The target is a GAF domain-containing protein from an unclassified *Sphingomonas*.

Target sequence: MKQRPTDRSEMYVLSDPRRADRPGMSVALLDDIAHVAVRALGVDVAVIVMNRSVATWNTARVGVATTADETATVPARRSALADLVHPVAADAAGFAFYAATPVRDISGLRIGTLAILSRQPRAISEEDLVTFRKIATIVEQSR

Starting binder, a nanobody, numbered sequentially along the chain: DVQLQASGGGSVQAGGSLRLSCVASQNTPRINFMGWYRQVPGSQRERVALILLGYTLYAGSVEGRFTISRDNAKNSIYLQMNNLKPEDSAVYYCRAFSDQFYWGQGTQVTVSS

Predicted complex (target, then binder):
Amino acid sequence: MKQRPTDRSEMYVLSDPRRADRPGMSVALLDDIAHVAVRALGVDVAVIVMNRSVATWNTARVGVATTADETATVPARRSALADLVHPVAADAAGFAFYAATPVRDISGLRIGTLAILSRQPRAISEEDLVTFRKIATIVEQSR
Amino acid sequence: DVQLQASGGGSVQAGGSLRLSCVASQNTPRINFMGWYRQVPGSQRERVALILLGYTLYAGSVEGRFTISRDNAKNSIYLQMNNLKPEDSAVYYCRAFSDQFYWGQGTQVTVSS
């Protein structure tokens, strides 16, 4: 694990996250961005969790992509993949590589997390970090 | 601010072709995302094709028939639409990201059987 943001990554809203697919355009875009992250960075999973506000955490939109052909859009699978944004869950699920970065609004407030995961150990190059930050910037503007 | 102008829509018979164009008002080298979306009345806009960080993605329903391309010198993207079907009828919108997301005006595509 080369990178692990820990400030908000372990806060998990279990009680009633709103369905992330309700603004359909935004969820579809997050899935597209996650798909590109998987391809561009050569990882197995990308997860994007977008929250409305830290103070009023009651809705999350989730983008997910995996190298496996399927059904990441099926609600139960989406929930299981979204949980991998948490490094403890990723470790328990057998991922050897985890990196995450906060997603922030223009004021600097954290509004989400972008995580990438691989089942194989790997290093992350300086060029990969640039690509990872570019992807996060696009996510920051997708809300 | 980026303004996007889409054109090239029209009416065509099934099996025909159309080419949509979208011109950005500002420097496209800083645009990391450009794409085409479509909307039929009563539905949400759906992604048709996009270029994101040099990678292309297509809706499954158009893959193999539509091709997105980019011409940075003209600040433009294109959607070549071949073998058009009646279900491709929609208002088509281009979208871009530079410092934020922008939408273009829609252009109507109508495919008759």
């Amino acid at each position: 694990m080369k990178q692990r943001p820990t400030d908000r990554s372990e806060m998990y809203v279990l009680s009633d996250p709103r369905r992330a697919d309700r603004p359909g355009m935004s969820v579809a875009l997050l899935d597209d961005i996650a798909h590109v992250a998987v391809r561009a960075l050569g990882v197995d999973v990308a997860v994007i969790v977008m929250n409305r506000s830290v103070a009023t955490w009651n809705t999350a939109r989730v983008g997910v992509a995996t190298t496996a052909d399927e059904t990441a859009t099926v609600p139960a699978r989406r929930s299981a993949l979204a949980d991998l944004v948490h490094p403890v869950a990723a470790d328990a699920a057998g991922f050897a590589f985890y990196a995450a970065t906060p997603v922030r609004d223009i004021s600097g407030l954290r509004i989400g997390t972008l995580a990438i995961l691989s089942r194989q150990p790997r290093a992350i190059s300086e060029e990969d970090l640039v690509t990872f930050r570019k992807i996060a910037t696009i996510v920051e503007q997708s809300r | 601010d980026v303004q996007l102008q889409a054109s090239g829509g029209g009416s065509v018979q099934a099996g025909g072709s159309l080419r949509l164009s979208c011109v950005a008002s500002q420097n496209t080298p800083r645009i990391n995302f450009m794409g085409w979306y479509r909307q039929v009345p009563g539905s949400q806009r759906e992604r048709v094709a996009l270029i994101l960080l040099g990678y292309t993605l297509y809706a499954g329903s158009v893959e193999g028939r539509f091709t997105i391309s980019r011409d940075n010198a003209k600040n433009s993207i294109y959607l070549q639409m071949n073998n058009l079907k009646p279900e491709d009828s929609a208002v088509y919108y281009c979208r871009a990201f530079s410092d934020q997301f922008y939408w273009g005006q829609g252009t109507q595509v109508t495919v008759s059987s």

Every structure and every binding outcome below was computed with a structure prediction model; none was measured in the lab.

The first trial makes the substitutions N32D/L57R in the starting design. The binder's N32, in CDR1, only grazes the target's I138, while L57, in CDR2, packs against the target's D32, H35 and V36. Is the N32D/L57R variant worse at binding than the starting design?

No, it is predicted to be better, and it becomes the working design. The binder's new D32 forms a salt bridge with the target's K134. R57 forms another with the target's D32 and hydrogen-bonds to H35, though it gives up V36. R45 loses M25, and T56 loses its backbone hydrogen bond to R39. The likely reason for the gain is charge: each new side chain meets an opposite one.

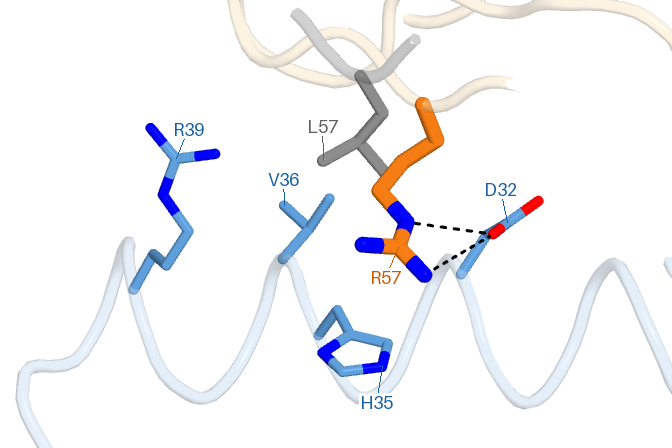
L57R in close-up, with the old side chain in gray, the new one in orange and the target's D32, H35, V36 and R39 in blue. Throughout, dashed lines are the polar contacts of just the one model drawn; the discussion ignores those that don't recur across predictions.

Next come P29S/Q100R. P29, in CDR1, has no steady contact with the target, and Q100, in CDR3, lightly touches the target's Q141. Does P29S/Q100R strengthen the binding of the binder to the target?

Yes, binding is predicted to strengthen, and both substitutions are carried forward. Yet S29 still has no steady contact, R100 touches Q141 as lightly as glutamine did, and the binder's D32 even loses some packing on K134. The contacts do not explain this gain.

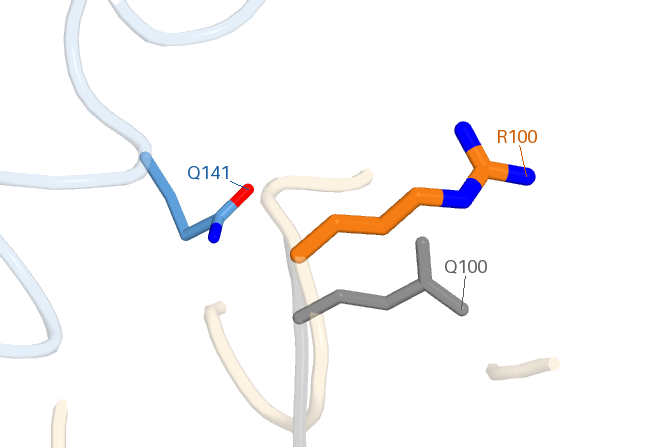
Q100R in close-up, with the target's Q141.

Now take D32Q/Y55N. The binder's D32 holds its salt bridge with K134, and Y55, in CDR2, lies against V36, R39 and A40 of the target. Is binding impaired by D32Q/Y55N?

Yes, severely, by the model's prediction, so the working design stays as it was. Q32 still packs on K134 but has no charge to pair with it. N55 keeps V36 and loses R39 and A40, and R47 no longer packs on the target's D32. A plausible reason is that one substitution removes a charge and the other a large aromatic ring, though the trial cannot say which matters more.

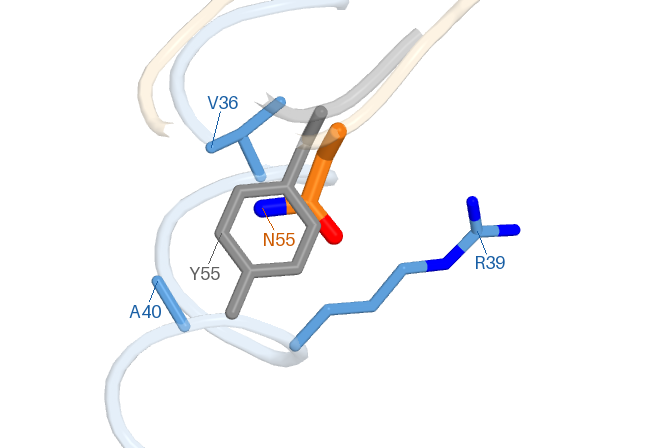
Y55N in close-up, with the target's V36, R39 and A40.

The following trial pairs L52R with Y55M. L52, in CDR2, sits on the target's I33 and V36, and Y55 again covers V36, R39 and A40. Does the L52R/Y55M variant retain less affinity for the target than the working design?

Yes, it is predicted to retain far less, and the working design is unchanged. The model no longer settles on a dependable placement for the binder, so no new contacts can be read. Presumably a charged arginine is a poor match for the greasy I33 and V36, but the part played by Y55M remains open.

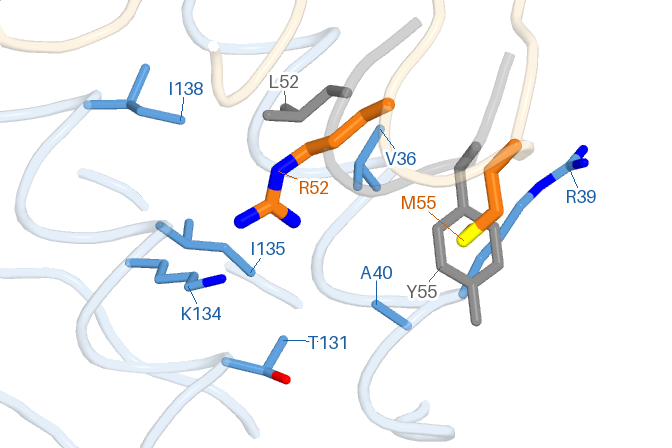
L52R and Y55M, the variant laid onto the earlier design's pose, with the target's V36, R39, A40, T131, K134, I135 and I138.

D32N/F101Y returns to the salt bridge with K134 and adds a change in CDR3, where F101 packs on L29, I138, Q141 and S142 of the target. Say whether D32N/F101Y hurts or helps the binder's binding to the target.

It hurts, according to the prediction, and is not kept. N32 loses K134 and merely brushes I138. Y101 gains a hydrogen bond to the backbone of I138 and still packs on I138 and Q141, but it leaves L29 and S142. Elsewhere L52 gains I138 and W103 loses M25. The missing charge opposite K134 may account for the loss, although F101Y could contribute.

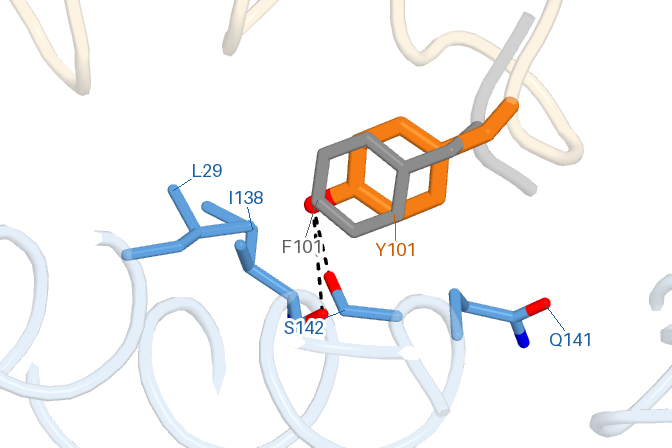
F101Y in close-up, with the target's L29, I138, Q141 and S142.

The next trial is D32Q/L53K. The binder's D32 still pairs with K134, and L53, in CDR2, packs on the target's I135. Is the D32Q/L53K variant worse at binding than the working design?

Yes, far worse as modelled, and the working design stands. No reliable pose emerges, so the fate of either side chain is unknown. One likely problem is that lysine brings a positive charge to a spot where leucine met a greasy isoleucine, but D32Q also removes a charge pair, and the two effects cannot be separated.

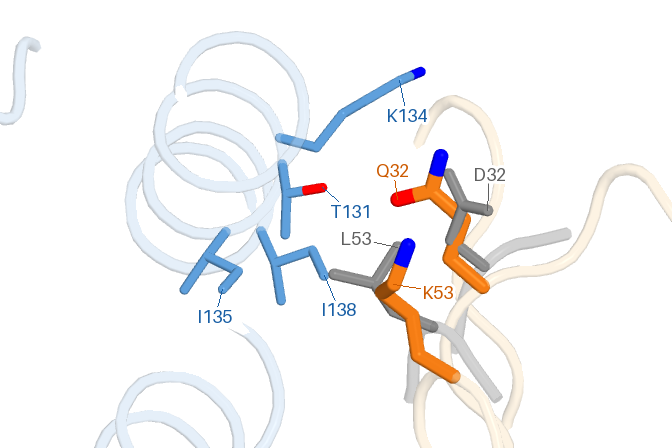
L53K and D32Q in close-up, with the target's T131, K134, I135 and I138.

Consider D32R/L52N. The first substitution reverses the charge facing K134; the second replaces the leucine resting on I33 and V36. Does D32R/L52N strengthen the binding of the binder to the target?

No, binding is predicted to get much weaker, and neither substitution is kept. Here too the model gives no trustworthy pose to read contacts from. The probable reason is a mismatch at both places, with arginine facing a like-charged lysine and polar asparagine facing greasy residues; their shares are unknown.

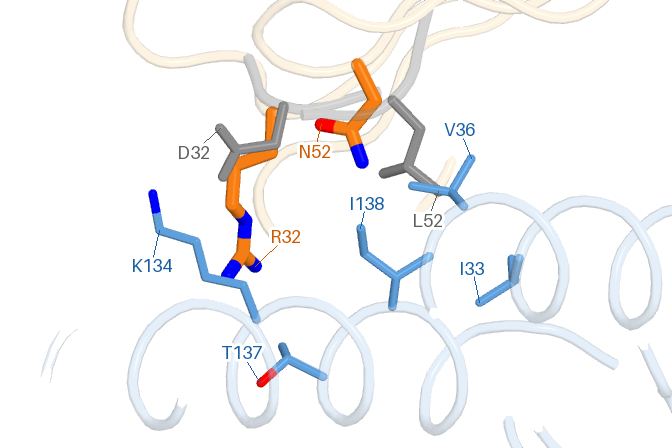
L52N and D32R, the variant laid onto the earlier design's pose, with the target's I33, V36, K134, T137 and I138.

L52M/F97L swaps greasy side chains for other greasy ones. L52 packs on I33 and V36, and F97, in CDR3, on T137, I138 and Q141 of the target. Is binding impaired by L52M/F97L?

Not at all; the prediction is that it is enhanced, and this variant becomes the working design. M52 keeps I33 and V36 and adds I138. L97 keeps I138 and Q141 but drops T137. L53 also gains I138, and the backbone of S98 now hydrogen-bonds to Q141, while R47 stops packing on the target's D32 and F101 on Q141. Methionine's long, greasy side chain may suit this patch, though F97L arrived with it.

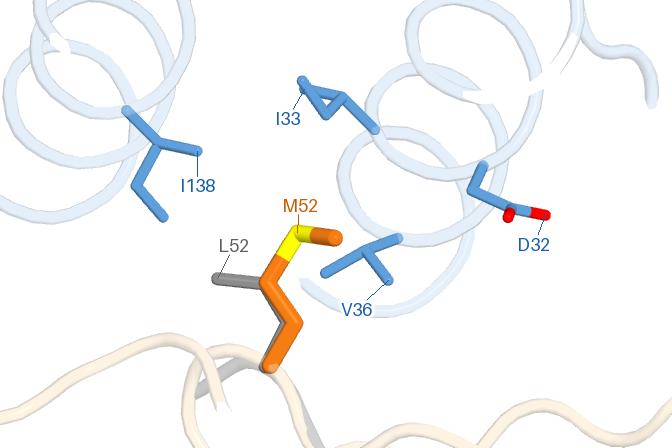
L52M in close-up, with the target's D32, I33, V36 and I138.

In the next trial, Y55H/L97F, position 97 returns to phenylalanine. Y55 packs on V36, R39 and A40, and L97 on I138 and Q141. Does the Y55H/L97F variant retain less affinity for the target than the working design?

No, it is expected to retain about the same, so the working design does not change. H55 keeps all three of tyrosine's contacts, and F97 regains T137. F101 picks up I138, while L53 loses it and S98 loses its backbone hydrogen bond to Q141. Histidine is probably tolerated because it too has an aromatic ring.

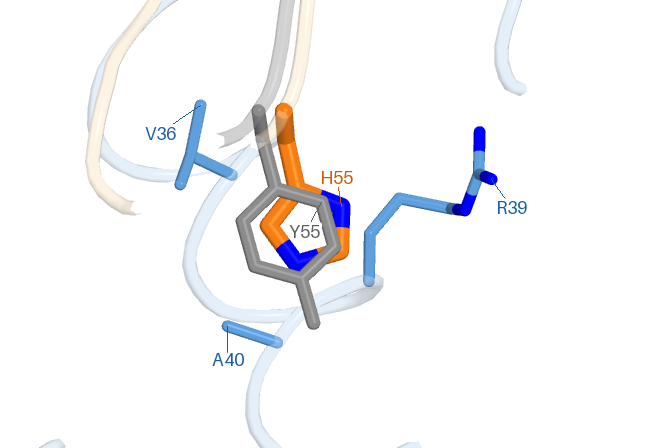
Y55H in close-up, with the target's V36, R39 and A40.

F33Y/L50T touches CDR1 and CDR2. F33 packs on the target's L29, and L50 on the target's D32. Say whether F33Y/L50T hurts or helps the binder's binding to the target.

It hurts, and the predicted loss is large; the working design is kept. Y33 still packs on L29, but T50 hardly reaches the target's D32. R47 and M52 both gain packing there, and L53 trades K134 for V36. Since position 33 keeps its contact, the smaller threonine is the likelier culprit, though not a proven one.

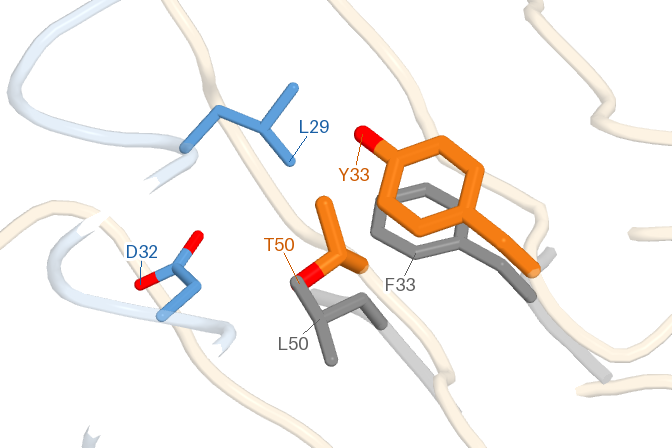
F33Y and L50T in close-up, with the target's L29 and D32.

Now M34I/L97Q. M34, in CDR1, has no steady contact with the target, and L97 packs on I138 and Q141. Is the M34I/L97Q variant worse at binding than the working design?

No, it is better by prediction, and it becomes the working design. I34 also lacks a steady contact. Q97 gives up I138 but hydrogen-bonds to Q141 while still packing on it. In addition, R47 packs on the target's D32 again, M52 reaches I135 and F101 reaches I138. A polar side chain facing the polar Q141 could explain the gain, but M34I may share in it.

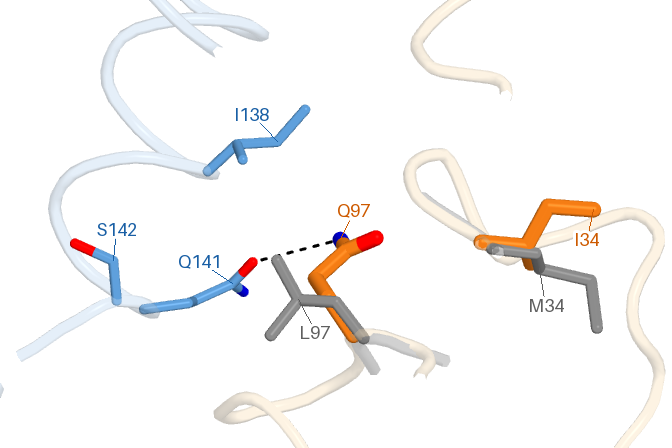
L97Q and M34I in close-up, with the target's I138, Q141 and S142.

Y55S/S98V comes next. Y55 covers V36, R39 and A40, and S98 offers its backbone hydrogen bond to Q141. Does Y55S/S98V strengthen the binding of the binder to the target?

No, binding is predicted to get weaker, and the working design stays. S55 is left with a faint touch on V36, whereas V98 keeps the backbone hydrogen bond. R47 loses its packing on the target's D32. The likeliest reason is that serine is too small to replace tyrosine's ring.

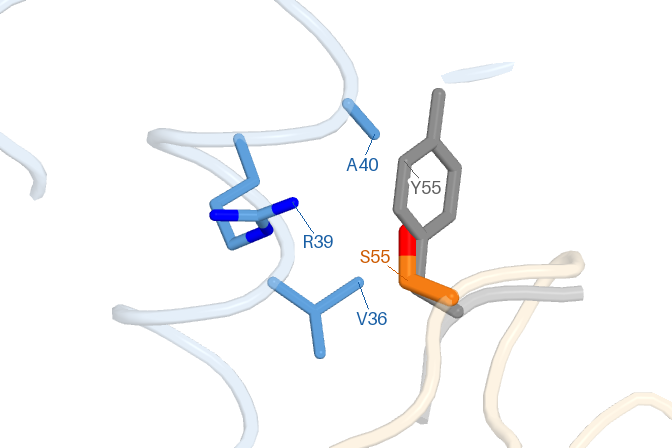
Y55S in close-up, with the target's V36, R39 and A40.

L50V/R100Q trims the leucine that packs on the target's D32 and restores the glutamine at position 100, where arginine lightly touches Q141. Is binding impaired by L50V/R100Q?

Yes, and badly, in the model's estimate; neither substitution is kept. V50 scarcely touches the target's D32, and Q100 touches Q141 as lightly as before. The whole pose shifts: M52 gains the target's D32 but loses I135, L53 gains V36, T56 loses its backbone hydrogen bond to R39, and F101 loses L29. Valine's smaller size may be to blame, but R100Q cannot be cleared.

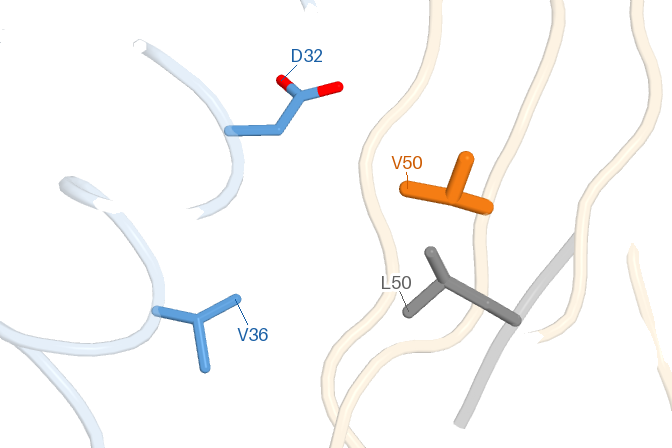
L50V in close-up, with the target's D32 and V36.

F33Y appears again, this time with M52L. F33 packs on L29, and M52 on I33, V36, I135 and I138. Does the F33Y/M52L variant retain less affinity for the target than the working design?

No, the computed affinity is about the same, and the working design remains. Y33 holds L29, and L52 keeps everything but I135. L53 loses K134, and Q97 loses its packing on Q141. Leucine probably serves because it is also greasy and of similar size.

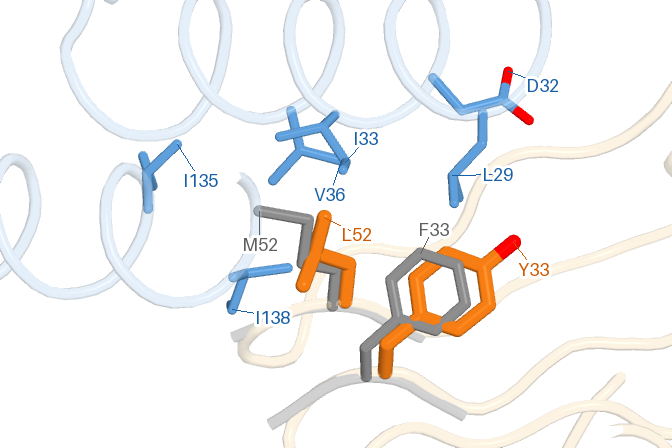
M52L and F33Y in close-up, with the target's L29, D32, I33, V36, I135 and I138.

R57S/F101M alters two well-connected residues. R57 has its salt bridge with the target's D32 and its contacts with H35. F101 packs on L29, I138, Q141 and S142, and shares a backbone-to-backbone hydrogen bond with Q141. Say whether R57S/F101M hurts or helps the binder's binding to the target.

It hurts, with a large predicted loss, and the working design is retained. S57 hydrogen-bonds to the target's D32 but loses H35. M101 packs on Q141 alone, without the backbone bond. F33 gains I138, L50 loses the target's D32, and S98 loses its bond to Q141. Serine has no charge to offer the target's D32, which may be part of the cause; F101M may be another.

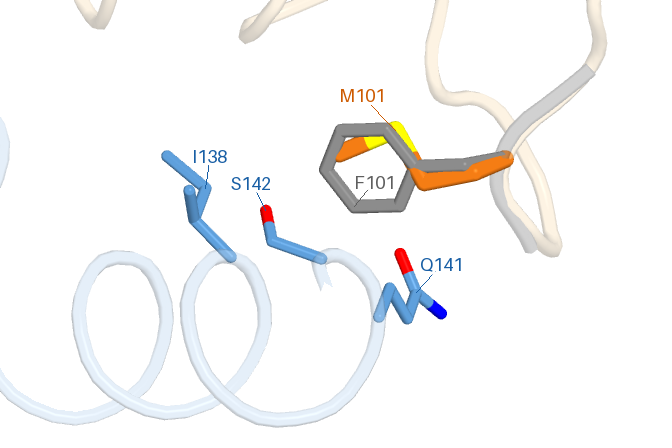
F101M in close-up, the old binder laid onto the new pose, with the target's I138, Q141 and S142.

S98F/D99E stays within CDR3. S98 makes its backbone hydrogen bond to Q141, and D99 barely meets the same residue. Is the S98F/D99E variant worse at binding than the working design?

No, the two are predicted to be comparable, so the working design is not replaced. F98 loses the hydrogen bond and only skims Q141, as E99 does. That bond seems to matter little, or its loss is offset elsewhere.

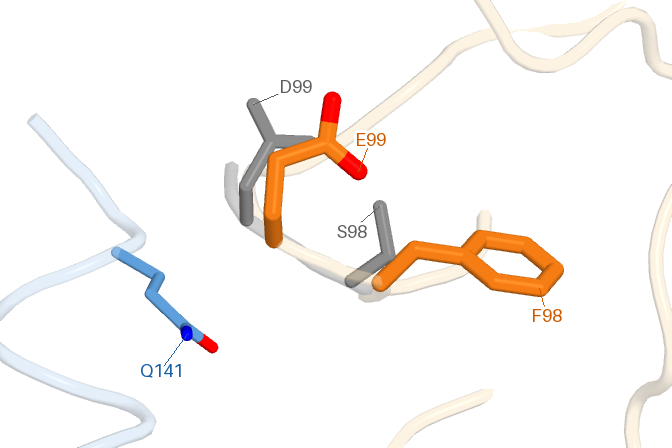
S98F and D99E in close-up, with the target's Q141.

The best design is therefore the one carrying P29S, N32D, M34I, L52M, L57R, F97Q and Q100R, predicted to bind far better than the start: DVQLQASGGGSVQAGGSLRLSCVASQNTSRIDFIGWYRQVPGSQRERVALIMLGYTRYAGSVEGRFTISRDNAKNSIYLQMNNLKPEDSAVYYCRAQSDRFYWGQGTQVTVSS

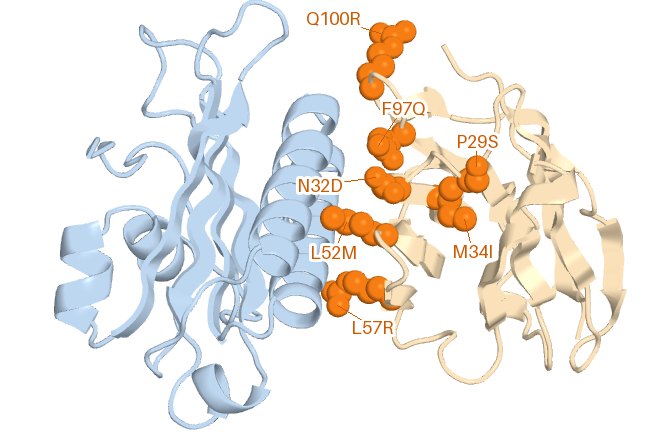
The whole final complex, with the target in pale blue, the binder in pale orange and the side chains that differ from the start as orange spheres.

What does this target want from a binder? The predictions favor charges placed opposite its own: an acid at position 32 facing K134, and arginine at 57 facing the target's D32. Replacing the acid with N, Q or R always came with a loss, though never as a lone substitution. Between these charges, the predictions favor a greasy side chain at 52 over I33, V36 and I138; methionine and leucine both serve, while arginine and asparagine appeared only in large losses. Leucine at 53 looks worth keeping, and so does leucine at 50, where threonine and valine each accompanied a large loss.

Position 55 favors an aromatic ring against V36, R39 and A40: histidine matched tyrosine, while serine, asparagine and methionine all came with losses. At 33, tyrosine seems an acceptable stand-in for phenylalanine on L29. In CDR3, phenylalanine at 101 is the safer choice, and glutamine at 97 suits Q141, although greasy residues are tolerated there. The gains that arrived with changes at 29, 34 and 100 have no visible explanation in the contacts, so they offer no firm rule. Above all, the predictions advise against uncharged or like-charged residues facing K134, polar ones over the greasy patch, and small ones where a ring should lie.